Researcher: The target is a Rieske domain-containing protein from Chloroflexota, possibly a single domain of it: MGLATAGLLLLNGLRRFLGYQEPRSRPVRVVLEKPEYYAPGSIISVPEMGCWLVRDASGFYAISRVCPHLGCQVRMEGTTFTCPCHGSKFSMDGGVVNGPANQPLQQVQVGQSSDGRLVVDASVTVAAGTRLRL

The starting nanobody, numbered sequentially along its chain, is: QVQLQESGGGLVQAGDSLRLSCTTSGSTSSINIMGWFRQAPGEEREFGASIYWDGKTYYADSVKGRFTISRDNAKNTVYLQMNSLKAEDTAVYYCAAARGGYWLFGSSSVYWGQGTQVTVSS

This is the structural model for those sequences.
């Protein structure tokens, strides 16, 4: 990136900053690929939404990375999610495997855009077991 | 650290068969999943077929019954046998490989080949 390009990006950022405040909330949704792109059994890292998108035999769902114990971010370890803070473990569908957490990871909304691409909306929590079937 | 090389693409007529090959090299000891994805002109890349270390296979509905994925572990090679080819199968075919027990997208966990062109004329 050249110096002139960097200057233009900074000027554009200043204009947006003066009329735009970056709230603590991130963009409320992210658009991903079409469902056909992802192999069955795929896991998609969606850090922008603080979640993992999973395709299982029933469809697509998104699991929040926020551990319900004290709010640490879970990591994927093999086929489980593990909270590094106190060692809680969760299944791929968010169910508790080992405490100290006593609630499942939350699911967030998965939908499709008008052109059929997957959309994750972390502002909307959905019931455990919810799937986008296609 | 892992390199994938496709071969076997080309121009064929509808109804013909074609066999693609993909050879892996480099740090291959924990590559447990291999597969084929394809990208038609003007479209996004899509899943085609995969094979796991235990021999289980999976296919997109669009190719099921016509394509067969197989693996020769001694040669670190996976094959895609494509039968009854249609104009709609025209695409760049990408070999892909993953470590562990699943495809993990959105990170650097999936290794991709350069792609090989398959063109099916009517």
């Amino acid at each position: 990136m050249g110096l002139a390009t960097a200057g233009l990006l900074l000027l554009n950022g200043l204009r947006r900053f003066l009329g735009y405040q970056e709230p603590r909330s991130r963009p409320v949704r992210v658009v991903l690929e079409k469902p056909e792109y992802y192999a069955p059994g795929s896991i998609i890292s969606v850090p922008e939404m603080g979640c993992w998108l999973v395709r299982d035999a029933s469809g697509f769902y998104a699991i929040s990375r926020v551990c319900p114990h004290l709010g640490c971010q879970v990591r994927m370890e093999g086929t489980t999610f593990t909270c590094p803070c106190h060692g809680s473990k969760f299944s791929m569908d968010g169910g508790v495997v080992n405490g100290p957490a006593n609630q499942p990871l939350q699911q967030v909304q998965v939908g499709q855009s008008s052109d059929g691409r997957l959309v994750v909306d972390a502002s909307v929590t959905v019931a455990a077991g919810t799937r986008l079937r296609l | 650290q892992v390199q994938l090389q496709e071969s076997g693409g080309g121009l064929v007529q509808a109804g013909d068969s074609l066999r693609l090959s993909c050879t892996t090299s480099g740090s291959t000891s924990s590559i447990n999943i291999m597969g084929w994805f394809r990208q038609a002109p003007g479209e996004e890349r899509e899943f085609g077929a995969s094979i796991y270390w235990d021999g289980k296979t999976y296919y997109a509905d669009s190719v099921k019954g016509r394509f067969t994925i197989s693996r020769d572990n001694a040669k670190n090679t996976v094959y895609l046998q494509m039968n009854s080819l249609k104009a709609e199968d025209t695409a760049v075919y990408y070999c892909a490989a993953a470590r562990g027990g699943y495809w993990l997208f959105g990170s650097s966990s999936v290794y991709w080949g350069q792609g090989t062109q398959v063109t099916v004329s009517s």

Modeller: All structures and outcomes here come from computation, not from experiment.

Researcher: What happens with W103→L and F105→V, both in the binder's CDR3?

Modeller: Predicted affinity is lower. Originally, W103 packs against target A39 and S42, F105 against target Y37, Y38, S42 and I44, and both form backbone hydrogen bonds with target I43. The variant has no reliable pose. Smaller side chains may leave this surface poorly covered, though neither replacement can be singled out.

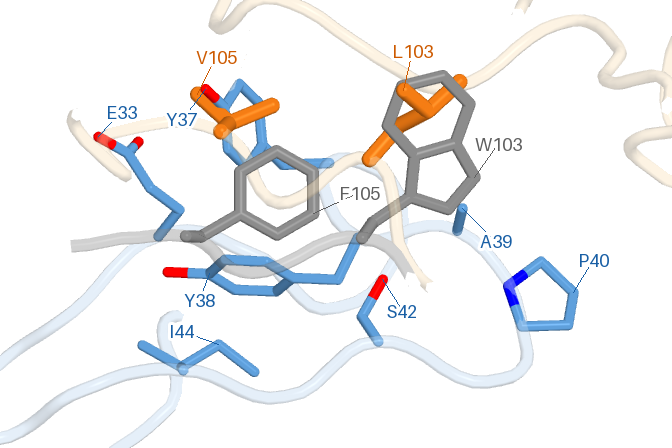
W103→L and F105→V overlaid on the earlier pose near target Y37, A39 and S42, with old side chains gray, new ones orange and target residues blue. Only one of the repeated predictions is pictured each time, with dashes for its possible hydrogen bonds; the text follows the consensus of the predictions, so the two can differ.

Researcher: And L104→F with G106→D?

Modeller: The pair ranks worse. Binder L104 rests on target I43, while G106 has no steady contact. With the ring and the charge added together, the pose becomes uncertain, and either could be responsible.

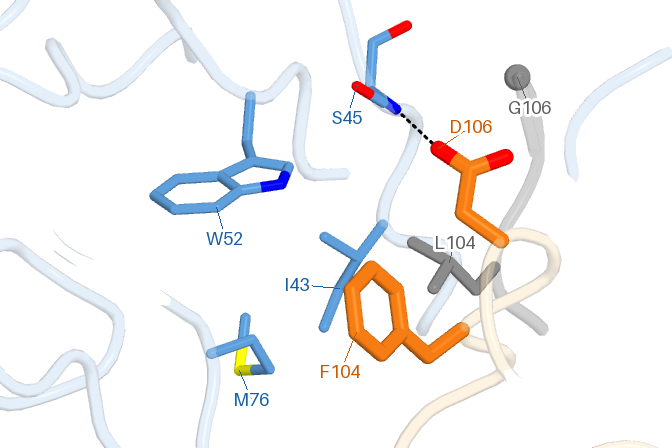
L104→F and G106→D beside target I43, S45, W52 and M76.

Researcher: How does W103→F fare alone?

Modeller: It is predicted to bind more weakly, with no dependable pose. Phenylalanine is still aromatic, so the contact with target A39 and S42 may need tryptophan's broader ring system.

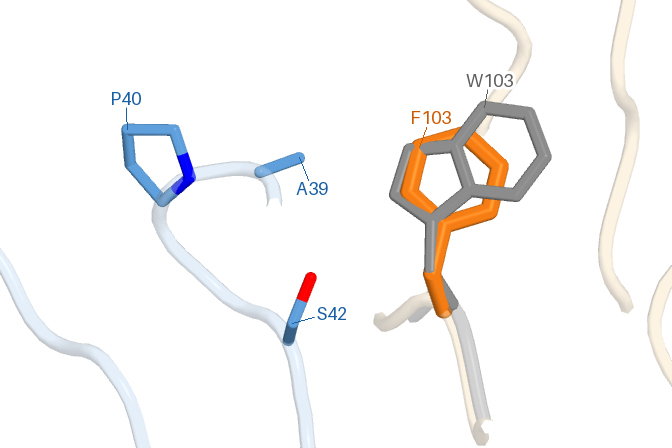
W103→F near target A39, P40 and S42.

Researcher: What about F105→Q?

Modeller: Predicted affinity is lower, and the placement is uncertain. A flexible amide is probably a poor substitute for a flat, nonpolar ring against target Y37, Y38 and I44.

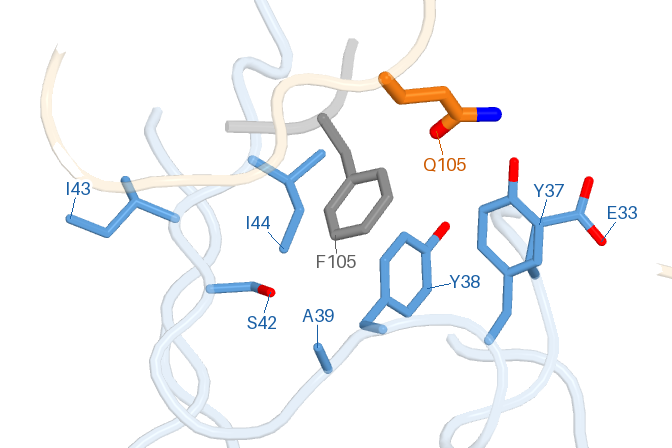
F105→Q among target Y37, Y38, S42 and I44.

Researcher: What does L104→D do?

Modeller: It ranks worse and yields no convincing pose. Leucine offers target I43 a hydrophobic partner, whereas aspartate's charge would likely be costly to shield from water there.

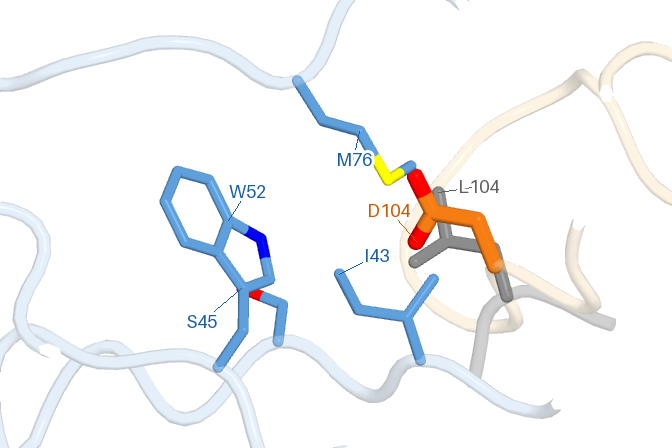
L104→D next to target I43, W52 and M76.

Researcher: And F105→R?

Modeller: That variant is predicted to bind more weakly, without a settled pose. As with glutamine, the ring that meets target Y37, Y38 and I44 is gone, suggesting that long polar side chains cannot stand in for it.

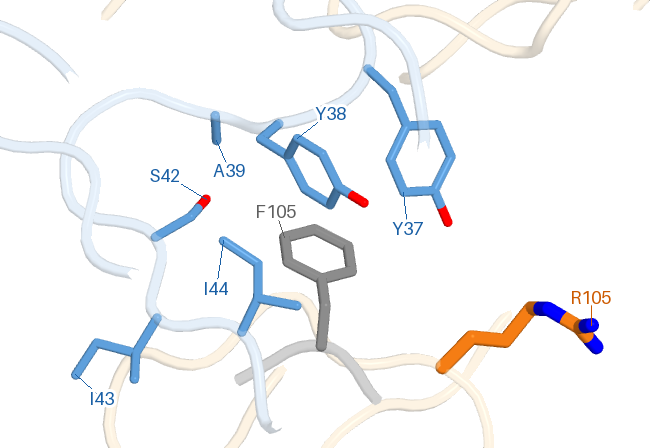
F105→R overlaid on the earlier pose near target Y37, Y38 and I44.

Researcher: How does L104→Q compare?

Modeller: Predicted affinity is about the same, so the starting design remains the current lead. Glutamine keeps the contact with target I43 and reaches M76, but binder F105 loses its backbone hydrogen bond to I43. Gain and loss may cancel, and position 104 appears to tolerate a neutral polar group.

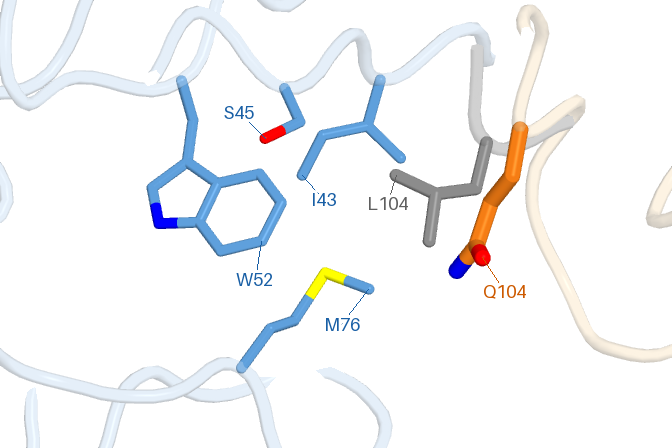
L104→Q beside target I43 and M76.

Researcher: What comes of Y102→I, also in CDR3?

Modeller: Predicted affinity is much higher, and this becomes the current lead. Tyrosine lies against target I43 and M76; isoleucine keeps I43 and meets M92 instead of M76. Binder L104 also gains contact with target W52. The compact, branched side chain may let this version of the loop settle better on these hydrophobic residues.

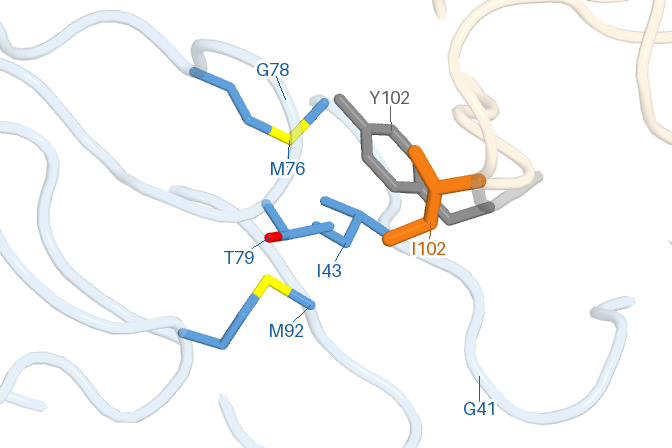
Y102→I near target I43, M76 and M92.

Researcher: What about Y58→W in CDR2 together with F105→W?

Modeller: The pair ranks far worse than the current lead. There, binder Y58 sits against target P40, while F105 keeps its packing and forms backbone hydrogen bonds with target I43 and S45. The variant has no trustworthy pose. The added bulk may not fit, but this trial cannot say at which site.

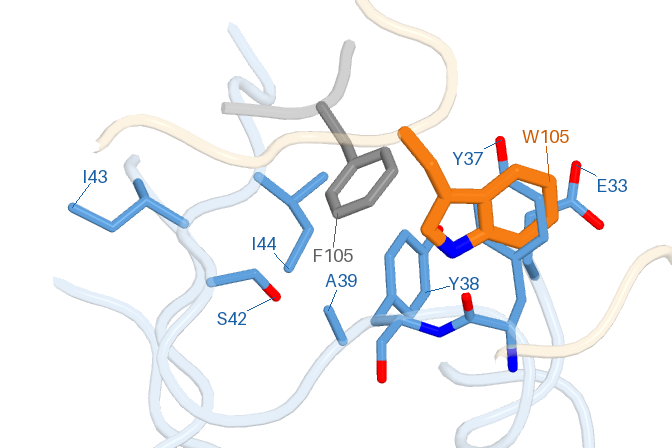
F105→W overlaid on the earlier pose near target Y37, Y38, S42 and I44.

Researcher: And G101→Y in CDR3?

Modeller: It is predicted to bind much more weakly, with its placement unresolved. G101 has no consistent target contact, so lost contacts do not explain this. Glycine may permit a backbone shape that this particular loop sequence needs.

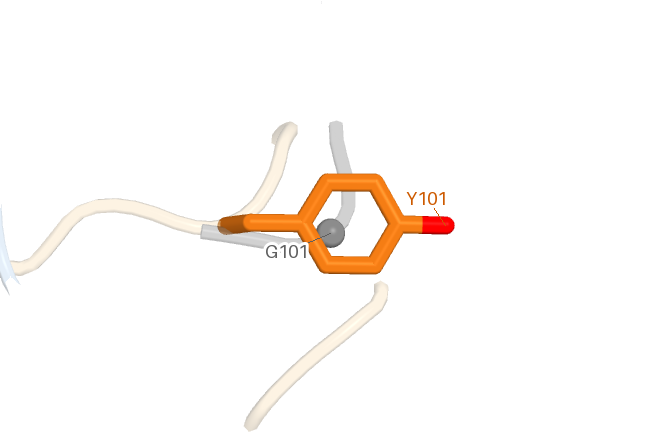
G101→Y overlaid on the earlier pose, with no target residue close enough to draw.

Researcher: How does the binder's Y52→W, in CDR2, fare?

Modeller: Predicted affinity is far lower, and no clear pose emerges. The tyrosine only grazes target P40, which hardly accounts for such a drop. Tryptophan may be too bulky here.

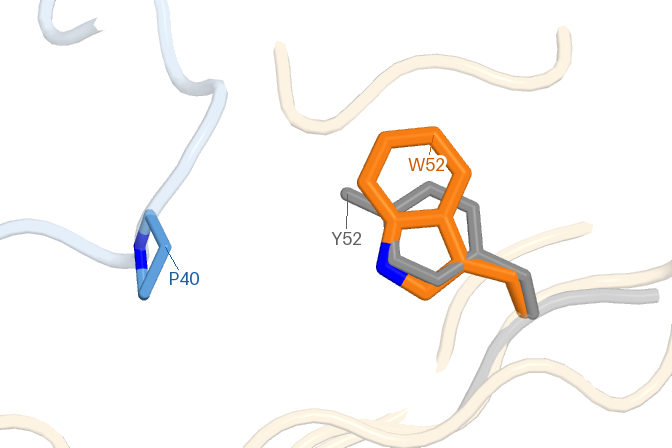
Binder Y52→W overlaid on the earlier pose near target P40.

Researcher: What happens with L104→M?

Modeller: It ranks far worse. In the current lead, leucine nestles against target I43, W52 and M76; with methionine, the pose is unreliable. Hydrophobicity alone seems insufficient. Since similarly flexible glutamine is tolerated in the starting design, the cause is unclear and may depend on neighboring residues.

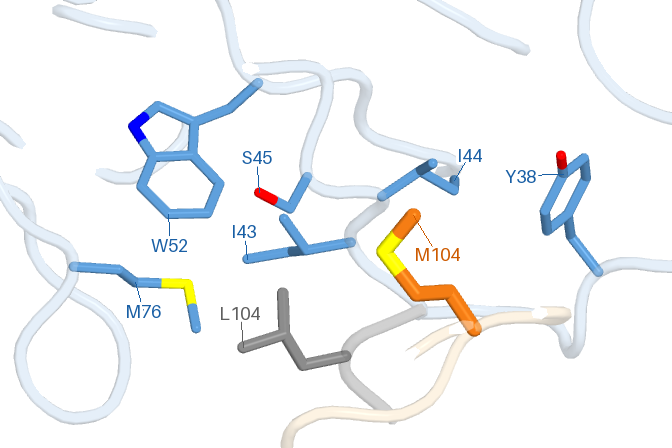
L104→M overlaid on the earlier pose near target I43, W52 and M76.

Researcher: And L104→V with F105→W?

Modeller: This pair is predicted to bind more tightly and becomes the current lead. Valine keeps target I43 and M76 but gives up W52. Tryptophan retains phenylalanine's packing and backbone bonds and adds a hydrogen bond to target S42, plausibly through its ring NH. Binder Y52 now hydrogen-bonds to the backbone of target P40, and I102 gains contact with target G41 and S42.

Neither replacement is isolated, so the credit is joint. The earlier drop with F105→W may therefore reflect Y58→W, or a need for the smaller valine next door.

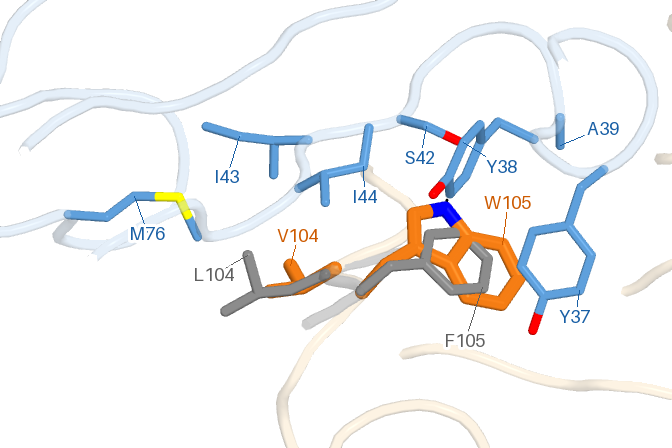
L104→V and F105→W against target Y37, Y38, S42, I43 and M76.

Researcher: What does G106→P do?

Modeller: It ranks better and is carried forward as the current lead. Glycine has no stable contact, and proline only brushes target S45, so packing explains little. Proline restricts the backbone and may hold the adjacent residues in their binding shape.

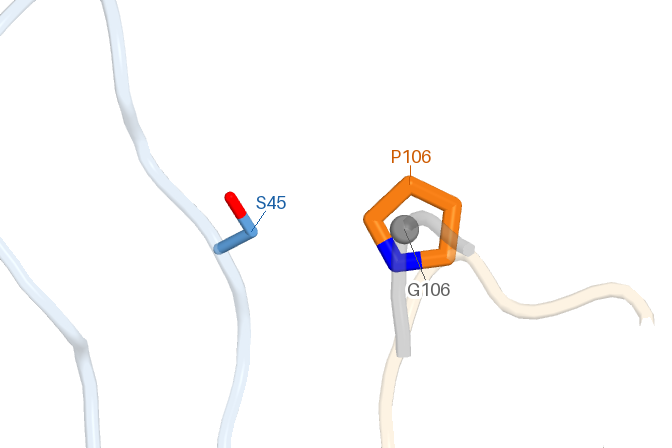
G106→P beside target S45.

Researcher: How about G101→Y with I102→Y?

Modeller: Predicted affinity is essentially unchanged, and the current lead stays. Y101 picks up target T79. Y102 keeps target G41, I43 and M92 and trades S42 for T79, while binder V104 loses I43. These shifts may balance out. Tyrosine at either position does much worse than glycine or isoleucine in earlier trials, so both preferences seem to depend on the surrounding loop.

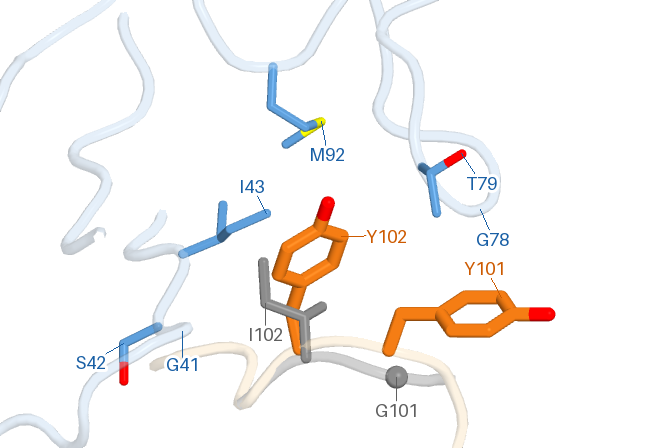
G101→Y and I102→Y near target G41, I43, T79 and M92.

Researcher: And V104→K with W105→F?

Modeller: Predicted affinity is much lower, with no credible pose. Lysine puts a charge where valine meets target I43 and M76, and phenylalanine cannot make tryptophan's hydrogen bond to target S42. Earlier leads accommodate F105, which casts suspicion on lysine, but the effects are not separated.

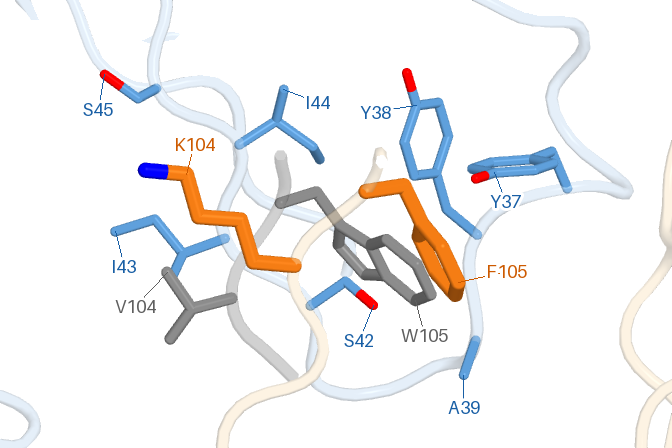
V104→K and W105→F overlaid on the earlier pose near target Y37, S42 and I43.

Researcher: Which design is best overall?

Modeller: The one carrying Y102→I, L104→V, F105→W and G106→P, which ranks far better than the start and has a confidently predicted interface: QVQLQESGGGLVQAGDSLRLSCTTSGSTSSINIMGWFRQAPGEEREFGASIYWDGKTYYADSVKGRFTISRDNAKNTVYLQMNSLKAEDTAVYYCAAARGGIWVWPSSSVYWGQGTQVTVSS

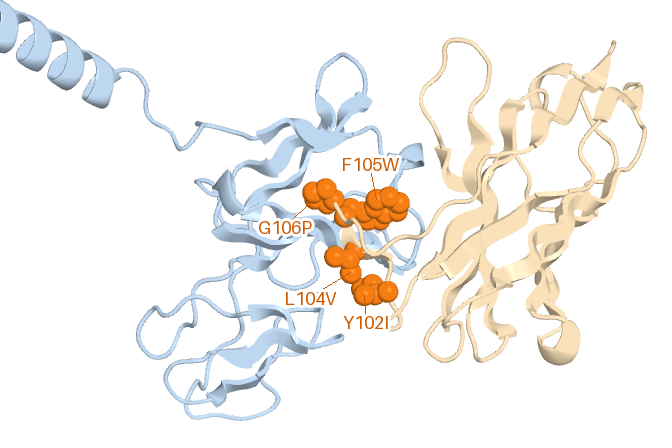
The final complex, with the target pale blue, the binder pale orange and side chains that differ from the start as orange spheres.

Researcher: What does this target want from a binder?

Modeller: The predictions favor a CDR3 that lies along the target's G41 to S45 strand, with binder positions 103 and 105 pairing backbone to backbone. Both prefer large aromatics: tryptophan at 103 over target A39 and S42, and tryptophan or phenylalanine at 105 against target Y37, Y38 and I44. Compact, branched hydrophobic residues suit 102 and 104, facing target I43, M92 and M76, and proline suits 106.

Outside CDR3, the predictions favor keeping binder Y52 and Y58 at target P40. The framework also takes part, though no trial varies it. Binder E44 forms a salt bridge with target R117 despite the nearby like charge of E33, R45 hydrogen-bonds to target Y37, and E46 and F47 engage target E36, with F47 also covering A39 and P40.

The predictions argue against smaller side chains at binder 103, nonaromatic ones at 105, charge or methionine at 104, and tryptophan in place of the CDR2 tyrosines. Glycine is the safer choice at 101, where tyrosine is tolerated only in a loop that also carries Y102.